Engineer: The only aromatic residue at this site is a phenylalanine, in a loop of a winged helix-turn-helix domain-containing protein from Actinomycetes. That protein is our target: MPPAPFRAQRSPSDRPCQSKHAPANIHLQVLEAGVDEDIPTGDELVALLATLASPHRMRVVAALAGGRNYVSQLARDLGISRALLQVHLKKLEASGLVVSSLEVSEDGKAMNYYELVPFSVRLTPETIERASATLTP

The starting binder is a nanobody, numbered sequentially rather than by an antibody scheme: QVQLVESGGGLVQPGGRLRLSCAASGFSSPPQIMQWYRQSPGTERELVAAIYLDGDKTDYGDSVKGRFTISRDNAKTTVYLEMNSLKPEDTATYYCSALKIGVTYWGRGTQVTVSS

Computed backbone of the complex, before any changes:
Amino acid sequence: MPPAPFRAQRSPSDRPCQSKHAPANIHLQVLEAGVDEDIPTGDELVALLATLASPHRMRVVAALAGGRNYVSQLARDLGISRALLQVHLKKLEASGLVVSSLEVSEDGKAMNYYELVPFSVRLTPETIERASATLTP
Amino acid sequence: QVQLVESGGGLVQPGGRLRLSCAASGFSSPPQIMQWYRQSPGTERELVAAIYLDGDKTDYGDSVKGRFTISRDNAKTTVYLEMNSLKPEDTATYYCSALKIGVTYWGRGTQVTVSS
Repeated sequence: MPPAPFRAQRSPSDRPCQSKHAPANIHLQVLEAGVDEDIPTGDELVALLATLASPHRMRVVAALAGGRNYVSQLARDLGISRALLQVHLKKLEASGLVVSSLEVSEDGKAMNYYELVPFSVRLTPETIERASATLTP
Repeated sequence: QVQLVESGGGLVQPGGRLRLSCAASGFSSPPQIMQWYRQSPGTERELVAAIYLDGDKTDYGDSVKGRFTISRDNAKTTVYLEMNSLKPEDTATYYCSALKIGVTYWGRGTQVTVSS
């Protein structure tokens, strides 16, 4: 069960989405085809961007990029109170960016940990145009 | 419009079993993680089980490990929770959730009551 090591680039697509044209170079081909890109709706993208528009939440995401962590240790690593961290973790969780789990340590204590949900979103005028087509009034 | 609809709850005696279903519709792409949570009056909600879209990875709360099994259908639109050896402590409202990047979606819940 472990969280699969985050390999943001584990190839959920096992091949390029457009294959077989003579690509200019393999690096460009891999970037286009091997990136496991999330495609949110307009409303989902707005919520994602609103959630990430916070230095604290960006630092939480960065701290979890190296692996899951327990709430008490994560607060120490970030130099903020546990209460403030919990506010930010709740917002990240509401946006589907982290999951929580409870584990029992070797000495029998219940430990609450958080882990990133891997994501990769490309922001360009073109992806925003596509997402905007699904915005609700 | 995204919908998550739970079903299969009810009243069951201790030691009994139930199977919950969560039917998901309206997603433009499959959610990354589907989860079951539960909440009893006066308590915080508790993660029961999770199933990941890629690789069929699952996770369970310690209180239900070995008794509950999460699974999904091949179309990845329905998630199940098989609950065995039910105890009075399992009495709760069970909620389905779906984690899409940007938004976590929730169902309305289904009641499970374990009582003799």

What surrounds that phenylalanine?

Analyst: Near the target's Phe119 are nonpolar Leu48, Leu97 and Val117, acidic Asp38, Glu44 and Glu115, and a helix end running from Glu93 into Gly96. All structures and outcomes here are computed, and none comes from an assay.

Engineer: The starting design is the incumbent. Its CDR3 residue Leu99 rests against the target's Gly96. Would Leu99Asp be predicted to bind less well?

Analyst: Yes, less well, and no reliable binding pose emerges. A carboxylate probably pays to shed water on a surface that offers no compensating charge.

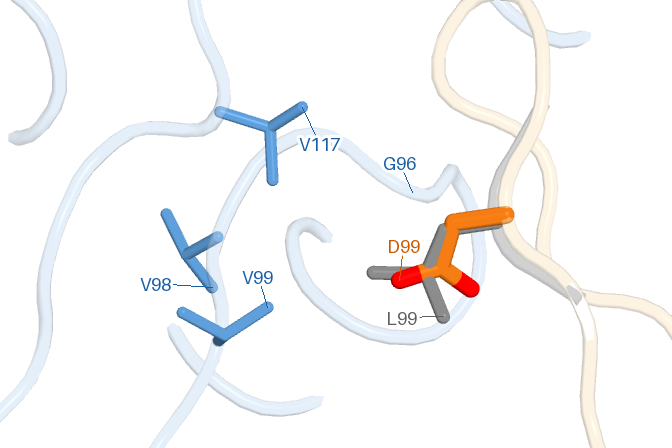
Leu99Asp is overlaid on the incumbent's pose near target Gly96, Val98 and Val99, with the old side chain gray, the new one orange and target residues blue. The close-ups each come from a single predicted structure, whose polar contacts are dashed; a bond that most other predictions lack is treated as absent in the text.

Engineer: In CDR3, Lys100 forms a salt bridge with the target's Glu44, and Tyr105 hydrogen-bonds to it and lies against it. True or false: Lys100Tyr + Tyr105Trp is expected to outperform the incumbent.

Analyst: False, it is expected to underperform badly, with no dependable pose. Losing both the charge and the original hydroxyl beside Glu44 may be the cause, though the two effects cannot be separated.

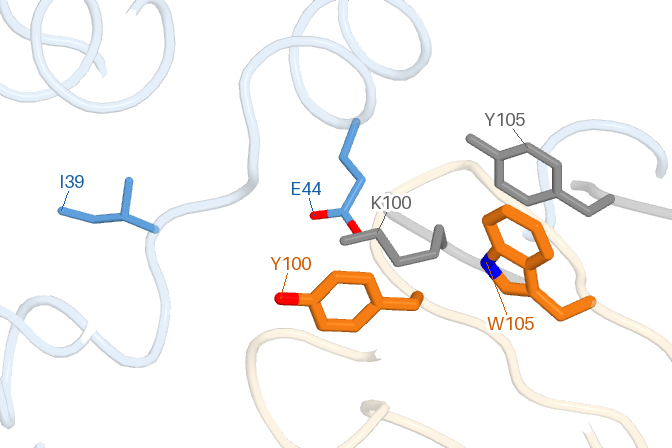
Lys100Tyr + Tyr105Trp is shown with target Ile39 and Glu44.

Engineer: Gln35 in CDR1 grazes the target's Val99, while Thr58 in CDR2 makes no lasting contact. Does Gln35Leu + Thr58Ile give better predicted affinity?

Analyst: No, about equal, so the incumbent stays. Neither new side chain gains a real contact. Elsewhere, the binder's Tyr37 loses its hydrogen bond to target Glu93, and the binder's Asp59 and Asp62 come near the like-charged target Glu115 and Glu103, at no evident net cost.

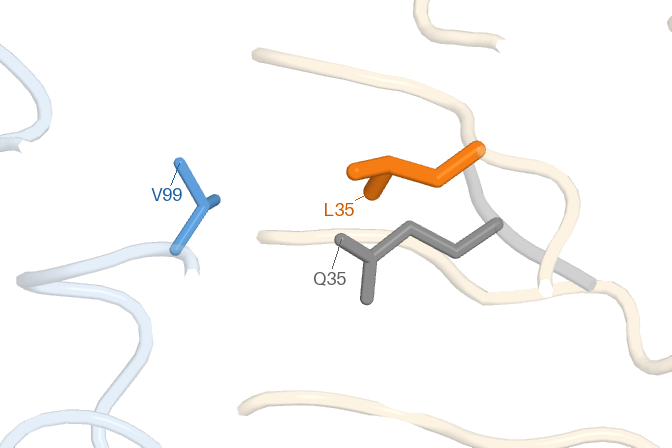
Gln35Leu is shown beside target Val99.

Engineer: Leu99 covers the target's Gly96, and CDR3's Thr104 sits on target Ala94, hydrogen-bonding to the backbone of Glu93, Ala94 and Gly96. Is Leu99Thr + Thr104Ala worse in predicted binding?

Analyst: Yes, far worse, and its placement is uncertain. Alanine has no hydroxyl for the helix end, and threonine offers less nonpolar surface than leucine. Either loss could be responsible.

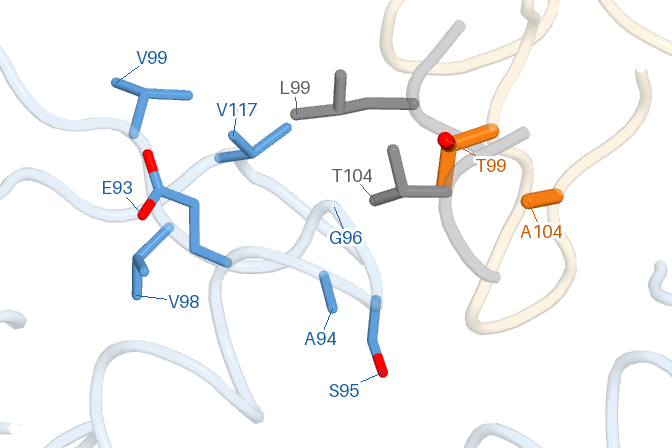
Leu99Thr + Thr104Ala is shown with target Glu93, Ala94, Ser95 and Gly96.

Engineer: Ile101 in CDR3 nestles among the target's Asp38, Leu48, Leu97 and Phe119. Is Ile101Val harmful or helpful in the predictions?

Analyst: Helpful, apparently, and it becomes the incumbent. Valine keeps Asp38, Leu48 and Phe119, gives up Leu97, and reaches target Pro40 and Val121, although the binder's Tyr37 loses its bond to Glu93. The smaller branched side chain may settle more easily into this mostly nonpolar pocket.

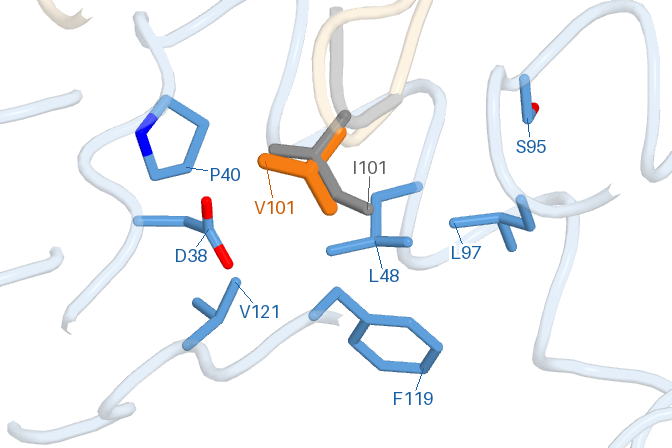
Ile101Val is shown among target Asp38, Pro40, Leu48, Leu97, Phe119 and Val121.

Engineer: CDR2's Lys57 began with a salt bridge to the target's Glu115 but only brushes it in the incumbent. Would Lys57Tyr be expected to bind less well?

Analyst: Yes, much less well, with no convincing pose. So faint a contact hardly explains that. Perhaps the positive charge matters even at a distance, or the ring fits poorly.

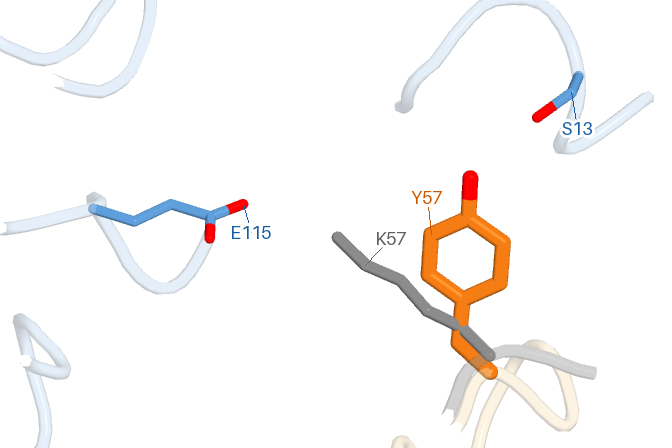
Lys57Tyr is overlaid on the incumbent's pose near target Ser13 and Glu115.

Engineer: Gln32 in CDR1 hydrogen-bonds to the target's Asp38 and the backbone of Pro118, while Thr104 holds the helix end around target Ala94. True or false: Gln32His + Thr104Phe would outperform the incumbent in the models.

Analyst: False, it would fall far behind, and the models find no trustworthy pose. Phenylalanine puts a bulky ring where a hydroxyl met the backbone, and histidine may miss glutamine's partners. Neither change is isolated.

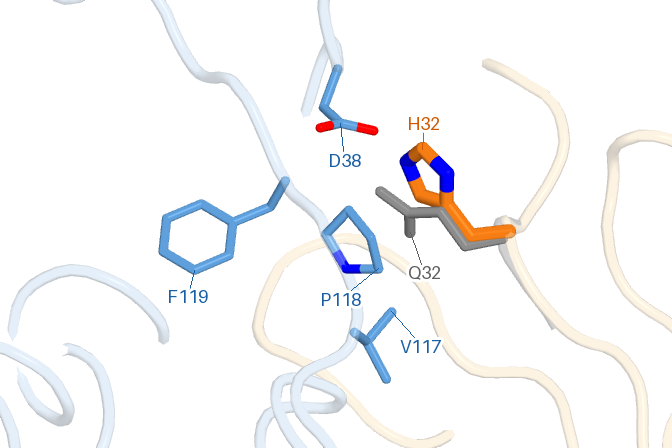
Gln32His is overlaid on the incumbent's pose near target Asp38, Val117 and Pro118.

Engineer: Lys100 lies along the target's Glu44 and pairs with its charge, and Thr104 bonds to the target backbone at Glu93, Ala94 and Gly96. Does Lys100Arg + Thr104Phe give better computed affinity?

Analyst: No, far poorer, again without a credible pose. Arginine preserves the charge, so suspicion falls on Thr104Phe, which this candidate shares with the previous one. That remains an inference.

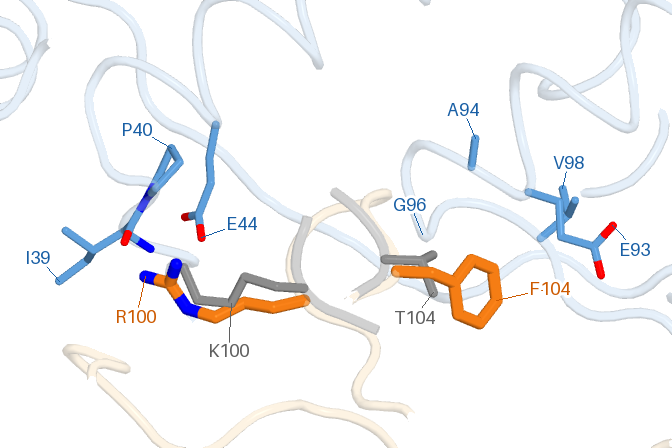
Lys100Arg + Thr104Phe is overlaid on the incumbent's pose near target Glu44, Glu93, Ala94 and Gly96.

Engineer: Ile33 in CDR1 leans on the target's Val117. Is Ile33Phe predicted to be worse at binding?

Analyst: Yes, it is worse. The ring keeps Val117 and adds target Val99, but the neighboring binder Gln32 loses its hydrogen bond to Asp38. The extra bulk may push CDR1 out of position.

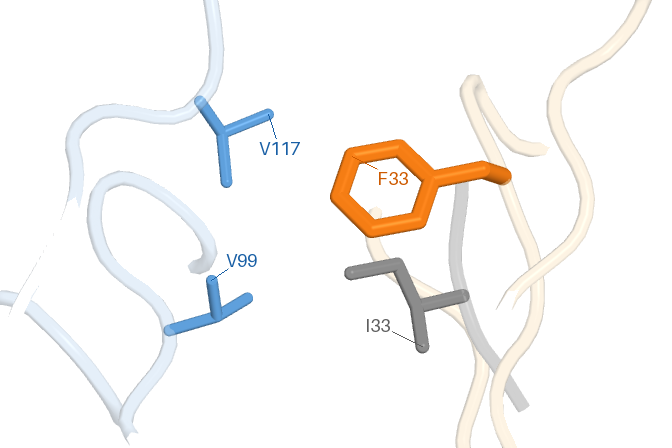
Ile33Phe is shown with target Val99 and Val117.

Engineer: With Ile33 still on the target's Val117 and Lys100 paired with its Glu44, is Ile33Val + Lys100Arg computed to be harmful or helpful?

Analyst: Helpful, apparently, so both changes enter the incumbent. Val33 retains Val117. Arg100 keeps the packing and salt bridge with Glu44 and adds a hydrogen bond to the backbone of target Ile39, while the binder's Val101 slips away from Pro40 and Val121. Arginine's extra hydrogen-bond donors could explain the gain, but the smaller valine may contribute too.

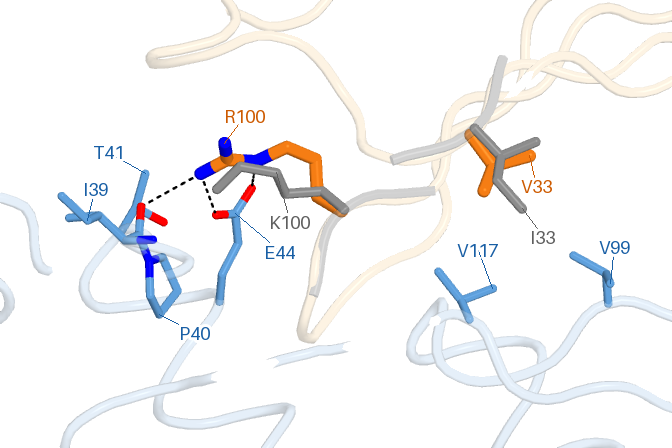
Ile33Val + Lys100Arg is shown with target Ile39, Glu44, Val99 and Val117.

Engineer: Ser29 in CDR1 has no consistent partner, and Tyr105 hydrogen-bonds to the target's Glu44. Would Ser29Arg + Tyr105Met bind less well, by prediction?

Analyst: Yes, far less well, and its pose is unresolved. Methionine cannot replace tyrosine's hydrogen bond, which is a plausible cause, although the new arginine might also interfere.

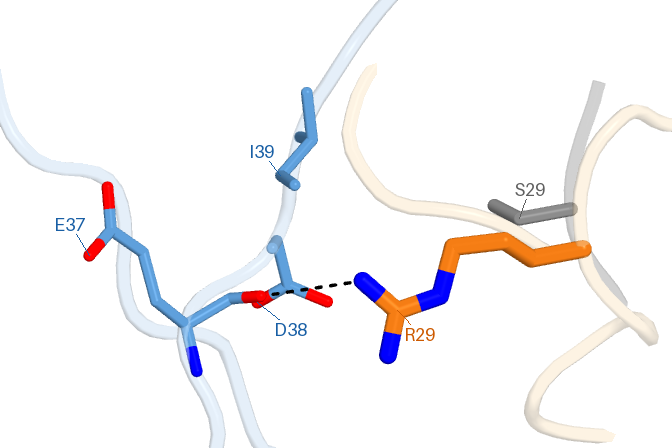
Ser29Arg is shown near target Glu37, Asp38 and Ile39.

Engineer: Gln35 skims the target's Val99. CDR3's Val103 touches target Glu44 and makes a main-chain hydrogen bond with Ser95. True or false: Gln35Phe + Val103Leu is predicted to outperform the incumbent.

Analyst: False, it is predicted to underperform by a wide margin, with no reliable pose. Leucine at 103 might disturb the backbone pairing, or the ring at 35 might crowd the interface. Position 35 accepted leucine earlier, but that does not clear phenylalanine.

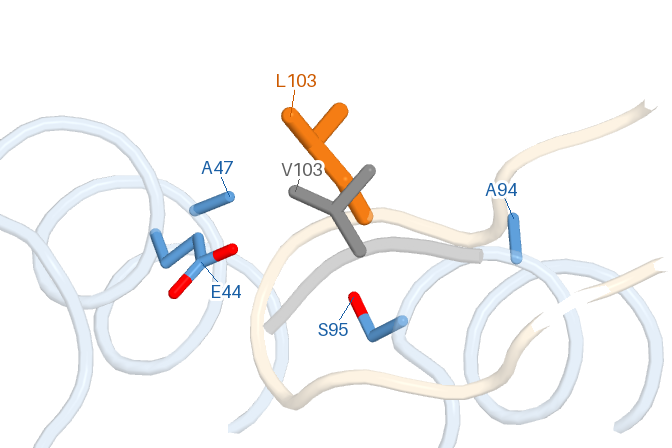
Val103Leu is overlaid on the incumbent's pose near target Glu44, Ala47, Ala94 and Ser95.

Engineer: Gln32 now hydrogen-bonds to the target's Asp38 and touches Val117, while CDR2's Tyr52 only just reaches target Val99 and Glu115. Does Gln32Lys + Tyr52Phe give better modelled affinity?

Analyst: Yes, far better, and the pair is carried forward. Lys32 forms a salt bridge with Asp38, lies against both it and Val117, and hydrogen-bonds to the backbone of target Pro118. Phe52 merely grazes Val99. The new charge pair is the likeliest reason, though removing the tyrosine hydroxyl may also help.

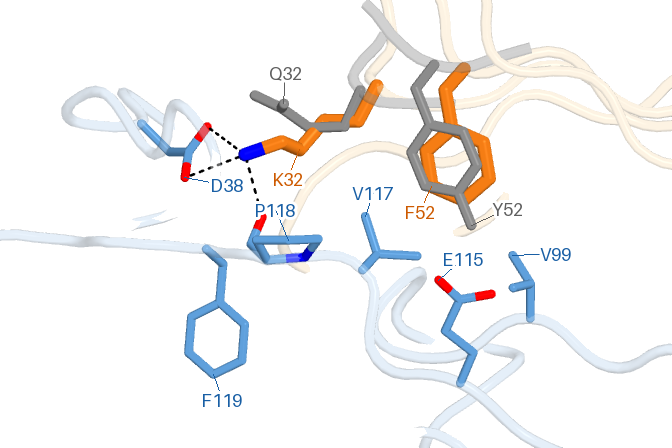
Gln32Lys + Tyr52Phe is shown with target Asp38, Val99, Glu115, Val117 and Pro118.

Engineer: Leu99 still rests on the target's Gly96. Is Leu99Glu expected to be worse at binding?

Analyst: Yes, far worse. Glutamate keeps Gly96 and even reaches target Val99, but it finds no positive partner. As with aspartate, the likely problem is a negative charge against an uncharged patch on an otherwise acidic site.

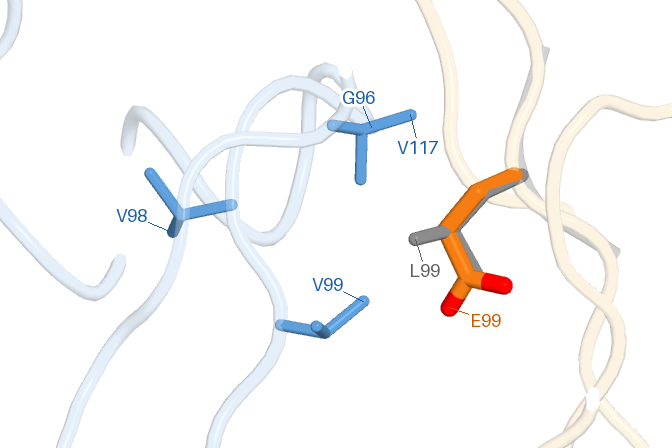
Leu99Glu is shown with target Gly96, Val98, Val99 and Val117.

Engineer: Arg100 presses against the target's Glu44 and forms a salt bridge with it. Do the predictions call Arg100Trp harmful or helpful?

Analyst: Harmful, apparently, and strongly so. Tryptophan touches Glu44 and hydrogen-bonds to it, but the salt bridge is gone. The binder's Lys32, Thr104 and Tyr105 also lose their packing on Asp38, Ala94 and Glu44 respectively, although Thr104 gains a hydrogen bond to the Ala94 backbone. A neutral donor seems a poor substitute for positive charge here.

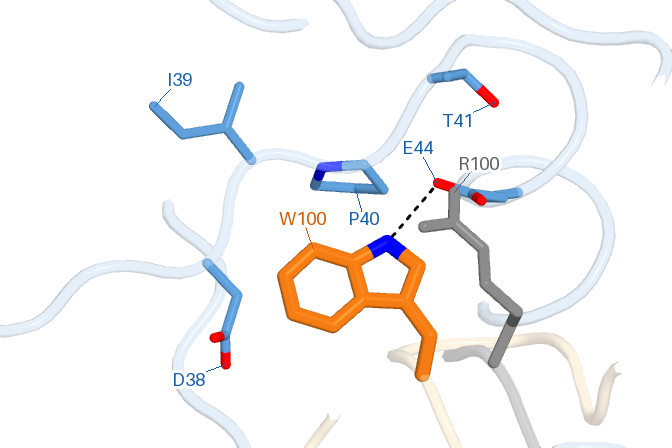
Arg100Trp is shown with target Asp38, Ile39, Pro40, Thr41 and Glu44.

Engineer: Asp59 in CDR2 makes only glancing contact with the target's Ser101. Would Asp59Tyr be predicted to bind less well?

Analyst: No, about as well, and the incumbent is unchanged. Tyrosine settles against target Ser101 and Glu115 and hydrogen-bonds to the latter. Those contacts do not explain why it gains nothing.

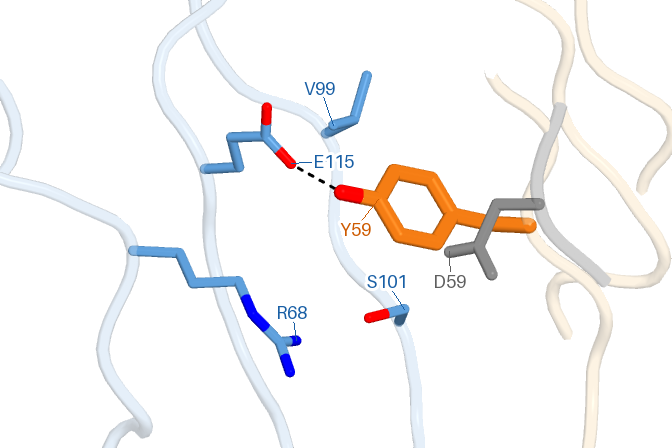
Asp59Tyr is shown with target Val99, Ser101 and Glu115.

Engineer: Which design comes out best overall?

Analyst: The one carrying Gln32Lys + Ile33Val + Tyr52Phe + Lys100Arg + Ile101Val. It is predicted to bind far better than the start, with a confidently modelled interface. Its sequence is: QVQLVESGGGLVQPGGRLRLSCAASGFSSPPKVMQWYRQSPGTERELVAAIFLDGDKTDYGDSVKGRFTISRDNAKTTVYLEMNSLKPEDTATYYCSALRVGVTYWGRGTQVTVSS

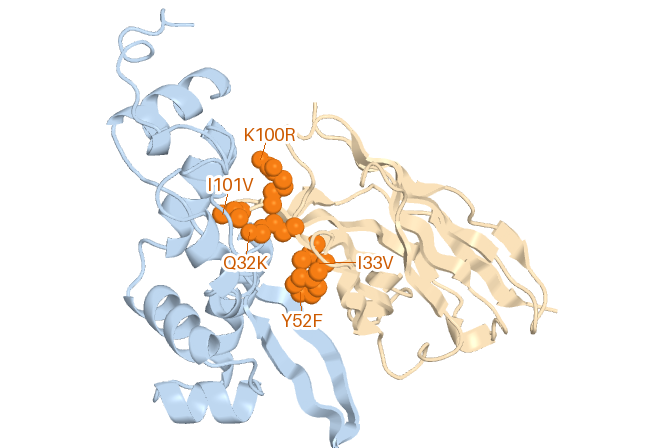
The whole final complex is shown with the target pale blue, the binder pale orange and the side chains that differ from the start as orange spheres.

Engineer: What does this target want from a binder?

Analyst: The predictions favor positive charges facing its acids: binder Lys32 at Asp38, Arg100 at Glu44 and Lys57 at Glu115. They favor modest nonpolar side chains between them, with Val101 against target Leu48 and Phe119, Val33 against Val99 and Val117, and Leu99 over Gly96.

They also favor preserving CDR3's hold on the helix end, where binder Gly102 and Val103 bond to target Ser95 and Thr104 bonds to the surrounding backbone, along with Tyr105's hydrogen bond to Glu44. The evidence for keeping 103, 104 and 105 comes only from paired changes, and Gly102 is never varied.

The things to avoid are acids at binder position 99, aromatic rings at 33, 57, 100 and probably 104, and the assumption that extra contacts alone improve predicted binding.